Side-chain changes in a nanobody against a Pseudomonadota transcriptional regulator

The nanobody covers a mostly helical surface of this transcriptional regulator, formed by the N-terminal helix, a later helix and the loop residues beside them. Exposed hydrophobic side chains lie there among charged ones. Every structure and outcome described here is a computational prediction, with nothing measured.

Target sequence: MLEEALDAFVNNDLETGKLLLRDYANANVGFETLGEQLHKSPKSLMRMLSVEGNPRVDNLFAVVSQLKAREGVSLSVRASAGPR

Starting nanobody: QVQLQESGGGLVQAGGSLRLSCAASGITTNKYIMAWYRQTPGKQRERIAIILLEDFPGYVDSVKGRFTISRDDAKNTMYLQMNSLIPEDTAVYYCNLMITEGNENVEFWGRGTQVTVSS

Numbering runs sequentially along each chain, without an antibody scheme. Target residues are marked as such, and all others belong to the binder. Each variant is built on and compared with the incumbent, the best design so far.

Variant 1. Per the model, with alanine in place of Lys31 (CDR1) and leucine in place of Phe56 (CDR2), binding moves upward. Ala31 rests against target Phe61, as the lysine did. Leu56 keeps the ring's contacts with target Leu2, Glu3 and Leu6 but no longer reaches Val64 or Lys68. Smaller nonpolar groups may fit these spots more comfortably, though neither change can be credited alone. Both are carried forward.

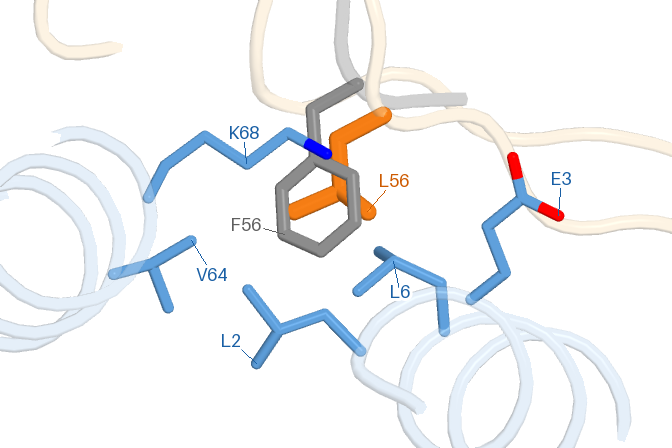
Leucine in place of Phe56 near target Leu2, Glu3 and Leu6, with the old side chain gray, the new one orange and target residues blue. Throughout, dashed lines are the polar contacts of just the one model drawn; the description keeps to bonds found in a majority of the models.

Variant 2. With phenylalanine in place of Asp55 (CDR2) and valine in place of Thr100 (CDR3), predicted affinity is far lower. The complex cannot be placed reliably. In the incumbent, Asp55 only grazes target Glu3 and Lys68, while Thr100 hydrogen-bonds to the backbone of target Val57 and Asp58. Valine has threonine's shape without its hydroxyl, a plausible cost.

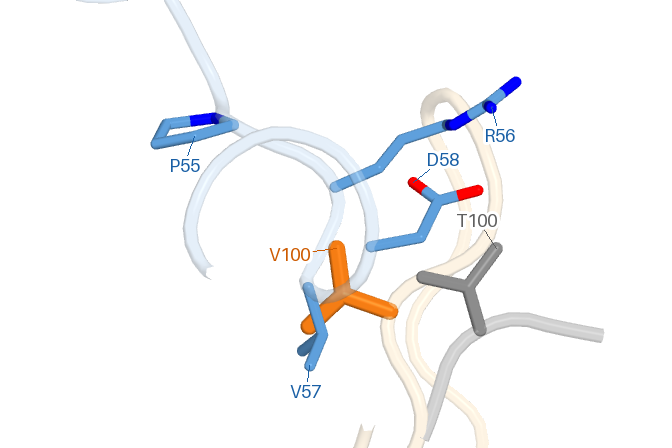
Valine in place of Thr100, overlaid on the earlier pose beside target Arg56, Val57 and Asp58.

Variant 3. The variant with asparagine in place of Asp55 and arginine in place of Tyr59 (CDR2) is a much weaker predicted binder than the incumbent. No dependable pose emerges. Tyr59 bonds to target Asp7 through its backbone, which arginine could also do, so that contact does not explain the drop.

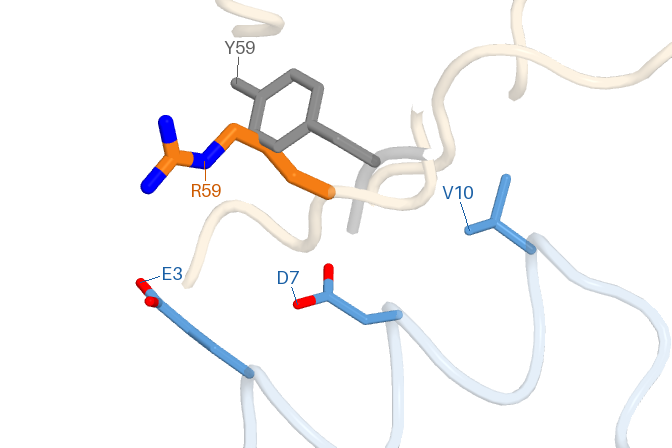
Arginine in place of Tyr59, overlaid on the earlier pose near target Glu3, Asp7 and Val10.

Variant 4. Once asparagine is introduced in place of Asp55 and phenylalanine in place of Leu56, the binder is expected to become weaker. Asn55 brushes target Lys68 without a complementary charge. The restored ring reaches target Val64 but leaves Glu3, and binder Ile50 loses target Phe9. Either lost charge or added bulk could be responsible.

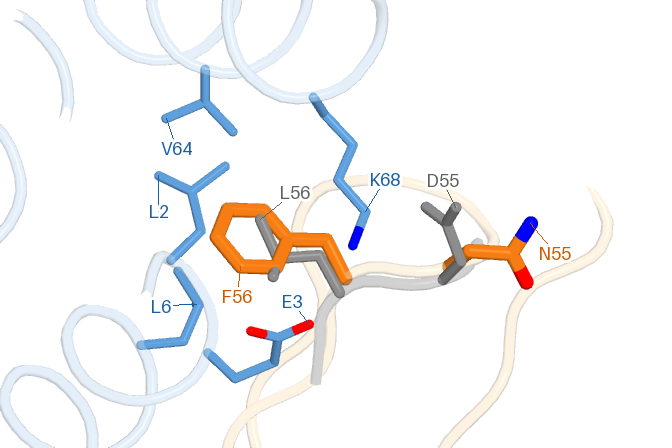
Phenylalanine in place of Leu56 and asparagine in place of Asp55, with target Leu2, Leu6, Val64 and Lys68.

Variant 5. Under leucine in place of Tyr32 (CDR1) and phenylalanine in place of Tyr59, the modelled interaction is strongly disfavoured. The pose is too uncertain to read. Tyr32 only skims target Val57 and Phe61, and Tyr59's bond to target Asp7 needs no hydroxyl, so the contacts leave this unexplained.

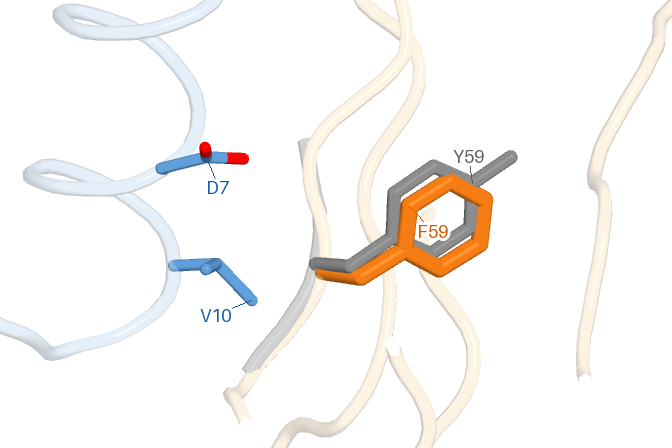
Phenylalanine in place of Tyr59, overlaid on the earlier pose near target Asp7 and Val10.

Variant 6. After phenylalanine goes in place of Tyr32 and arginine in place of Gly58 (CDR2), computed binding moves sharply downward. The model settles on no clear arrangement. Gly58 lies just off target Leu6, Asp7 and Val10, where a long side chain may lack room, although Tyr32's lost hydroxyl could also matter.

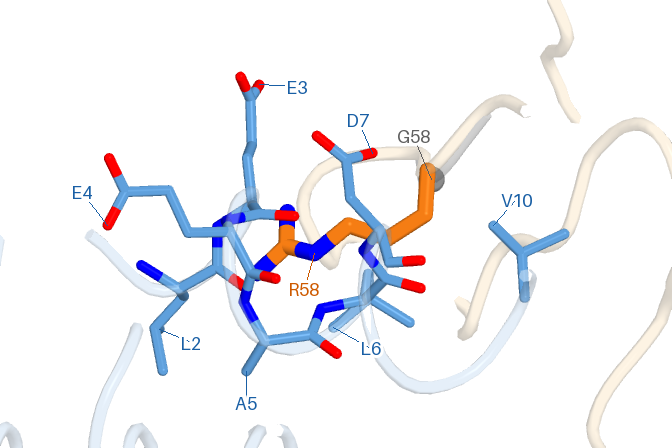
Arginine in place of Gly58, overlaid on the earlier pose near target Leu6, Asp7 and Val10.

Variant 7. With leucine in place of Ile50 and alanine in place of Pro57, both in CDR2, predicted affinity is higher. Leu50 meets the same hydrophobic target residues, Leu6, Phe9 and Val10, and Ala57 stays at the fringe of target Glu3, Leu6 and Asp7. The contacts do not explain the gain, which might reflect different branching or a freer backbone. Both changes join the incumbent.

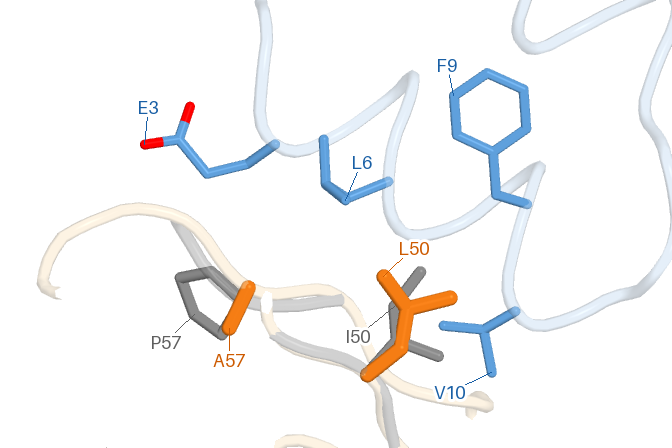
Leucine in place of Ile50 and alanine in place of Pro57, with target Glu3, Leu6, Phe9 and Val10.

Variant 8. The variant with alanine in place of Ile99 and aspartate in place of Asn105, both in CDR3, is a stronger predicted binder than the incumbent. Position 99 remains marginal to target Val57. Asp105 gives up the bond to target Pro55 but keeps the one to the Val57 backbone and lies against Arg56, whose positive charge may suit it. Thr100 gains a hydrogen bond to target Asp58, while Met98 loses target Val57, and Thr100 and Asn103 lose target Arg56. Both changes are kept.

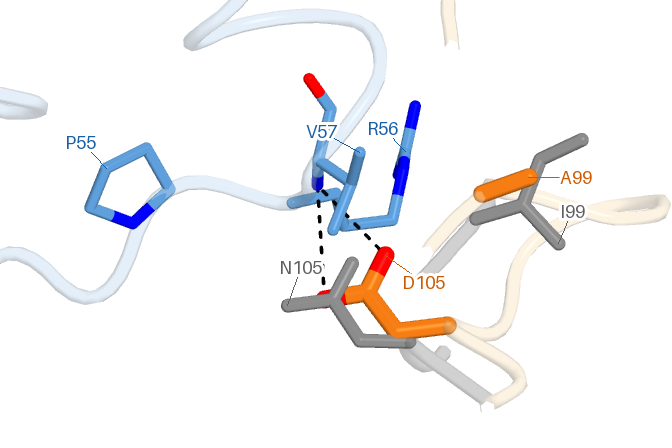
Aspartate in place of Asn105 and alanine in place of Ile99, with target Pro55, Arg56 and Val57.

Variant 9. Once phenylalanine is introduced in place of both Leu52 (CDR2) and Gly58, the binder is predicted to become far weaker. No trustworthy complex results. Leu52 already nestles against target Phe61 and Val64, and Gly58 borders the target's first helix, so either ring could crowd the interface.

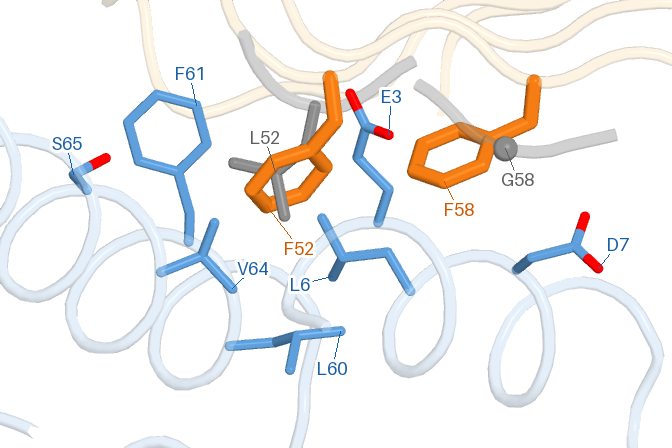
Phenylalanine in place of Leu52 and Gly58, with target Leu6, Asp7, Phe61 and Val64.

Variant 10. Under isoleucine in place of Leu52 and glutamate in place of Asp55, the computed interaction is disfavoured. Ile52 adds target Leu6 to Phe61 and Val64, and Thr100 regains target Arg56. Glu55 retains the charge but still only grazes target Lys68. The added contacts do not account for the decline.

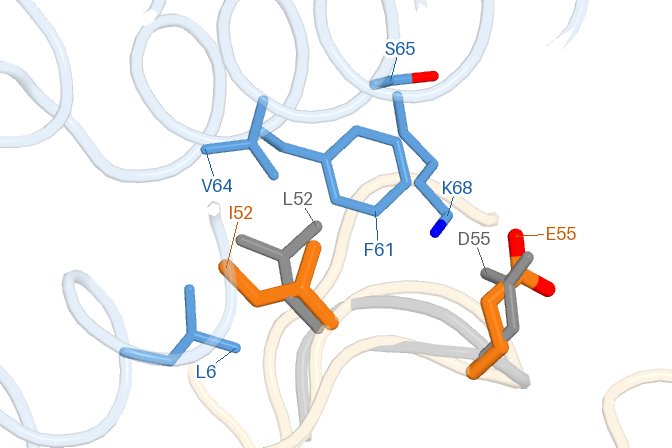
Isoleucine in place of Leu52 and glutamate in place of Asp55, with target Leu6, Phe61, Val64 and Lys68.

Variant 11. Per the model, with isoleucine in place of both Leu50 and Leu52, binding moves downward. Ile50 still meets target Leu6 and Val10, Ile52 again adds target Leu6, and framework Val60 picks up target Val10. Together with variant 7, this suggests that leucine's shape suits position 50 better, though that change is never tested alone.

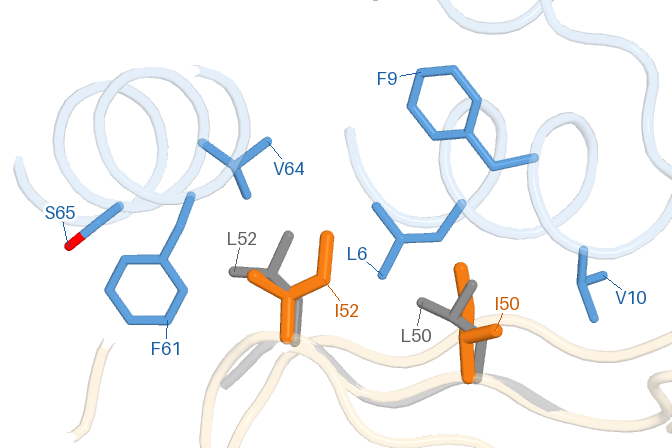
Isoleucine in place of Leu50 and Leu52, with target Leu6, Val10, Phe61 and Val64.

Variant 12. With isoleucine in place of Leu52 and valine in place of Leu53 (CDR2), predicted affinity is similar, and the incumbent stays. Ile52 again gains target Leu6, and Met98 recovers target Val57. The shorter Val53 holds target Phe61 and Ser65 but falls short of Lys68. Isoleucine at 52 thus seems tolerable, pointing tentatively to its partner changes in variants 10 and 11.

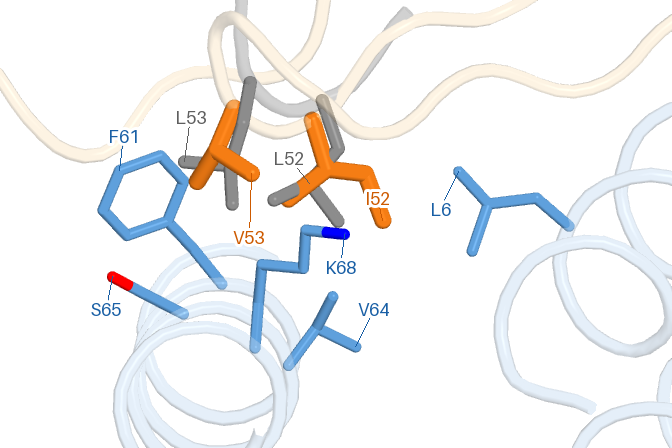
Isoleucine in place of Leu52 and valine in place of Leu53, with target Leu6, Phe61, Ser65 and Lys68.

Variant 13. The variant with tryptophan in place of Asp55 and glutamine in place of Gly58 is a far weaker predicted binder than the incumbent. Trp55 spreads over target Leu2, Val64 and Lys68, and Gln58 meets target Glu3 and Asp7, but the pose shifts. Ala31 and Ile33 find new partners, while framework Arg47 loses its hydrogen bonds to target Asn12 and the Phe9 and Val10 backbone. The added bulk probably displaces the binder.

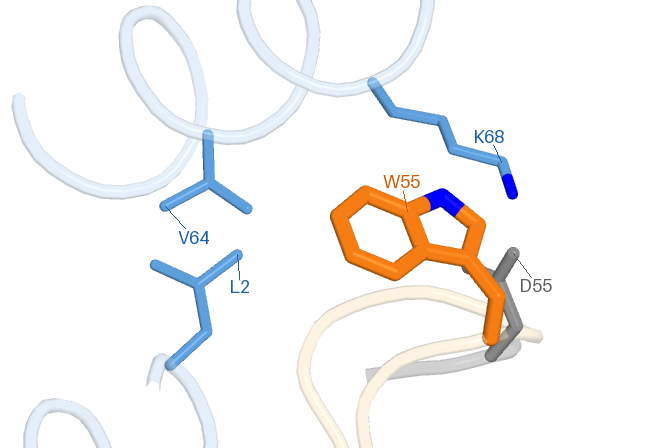
Tryptophan in place of Asp55, with target Leu2, Val64 and Lys68.

Variant 14. Once lysine is restored in place of Ala31 and asparagine in place of Asp105, the binder is expected to become much weaker. Lys31 has no stable partner, and Asn105 merely skims target Arg56, without the Val57 backbone bond. Leu53 loses target Phe61 and Ser65, and Arg47 its bond to target Val10. Gains elsewhere, including a salt bridge from Asp55 to target Lys68, apparently cannot compensate. At least one of the two replaced residues seems important.

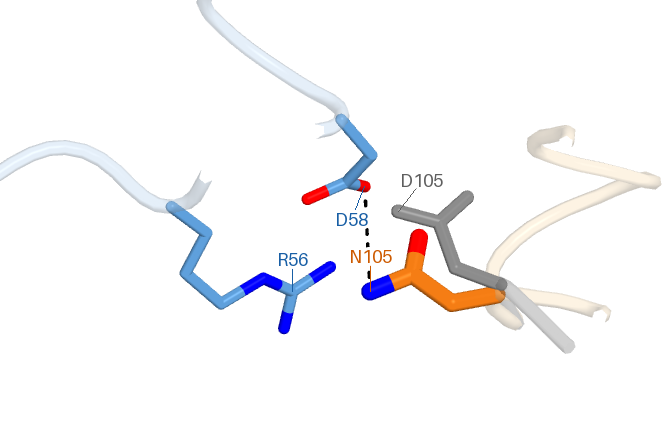
Asparagine in place of Asp105, with the old binder overlaid on the new pose near target Arg56 and Asp58.

Variant 15. Under methionine in place of Leu50 and tyrosine in place of Thr100, the modelled interaction is heavily disfavoured. Met50 adds target Phe9 to Leu6 and Val10. Tyr100 bonds to target Arg56 but forfeits threonine's hydrogen bonds to target Val57 and Asp58. As in variant 2, losing a short hydroxyl-bearing side chain is a plausible cause.

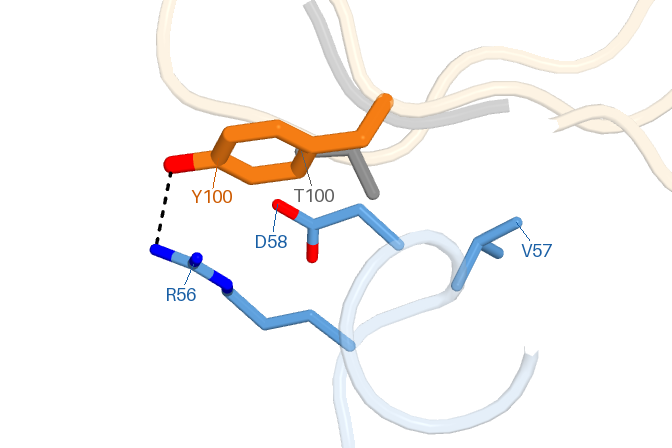
Tyrosine in place of Thr100, with target Arg56, Val57 and Asp58.

Variant 16. With asparagine in place of Tyr32 and phenylalanine in place of Leu56, computed binding moves steeply downward. Asn32 stays peripheral to target Val57 and Phe61, while Phe56 extends to target Val64 and Lys68, and Leu52 gains target Leu6. These contacts do not explain the loss. Tyr32 may support the binder's own loops, since every variant replacing it fares much worse.

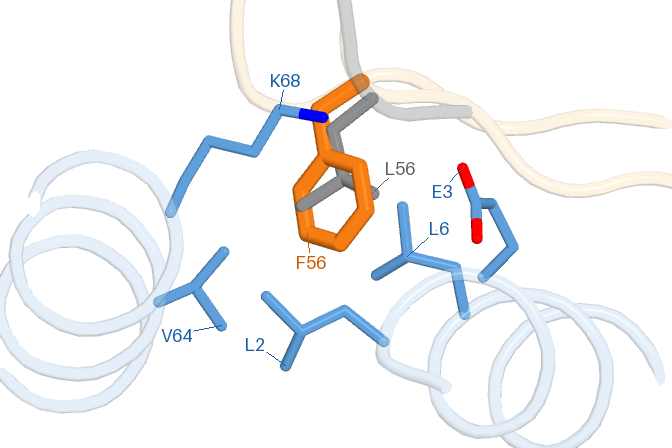
Phenylalanine in place of Leu56, with target Leu2, Glu3, Leu6, Val64 and Lys68.

The best design overall is variant 8, carrying Ala31, Leu50, Leu56, Ala57, Ala99 and Asp105. It is predicted to bind far better than the starting nanobody, and its interface is modelled with confidence.

Final sequence: QVQLQESGGGLVQAGGSLRLSCAASGITTNAYIMAWYRQTPGKQRERIALILLEDLAGYVDSVKGRFTISRDDAKNTMYLQMNSLIPEDTAVYYCNLMATEGNEDVEFWGRGTQVTVSS

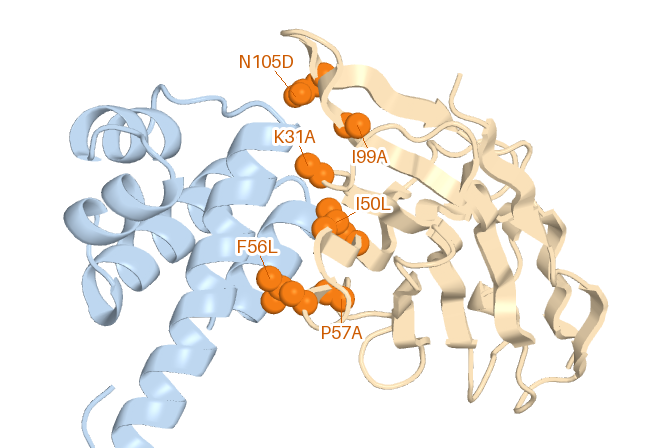
The whole final complex, with the target pale blue, the binder pale orange and side chains that differ from the start as orange spheres.

The predictions favor modest aliphatic side chains over this target's hydrophobic surface. Leu50 and Leu56 cover the first target helix around Leu2, Leu6 and Val10. Ala31, Ile33, Leu52 and Leu53 cover target Val57, Phe61 and Val64, with isoleucine at 52 and valine at 53 tolerated together.

Around that surface they favor well-placed polar groups: Arg47 bonding to target Phe9, Val10 and Asn12, and Lys64 and the Tyr59 backbone holding target Asp7. Target Arg56, Val57 and Asp58 appear to want a short hydroxyl at binder position 100 and an acid at 105.

The predictions argue against aromatic rings at binder positions 52, 55, 56 and 100, large side chains at 58, and replacing Tyr32, Asp55 or Tyr59. Since changes always come in pairs, each preference is an inference, but extra contacts alone are repeatedly a poor guide to predicted binding.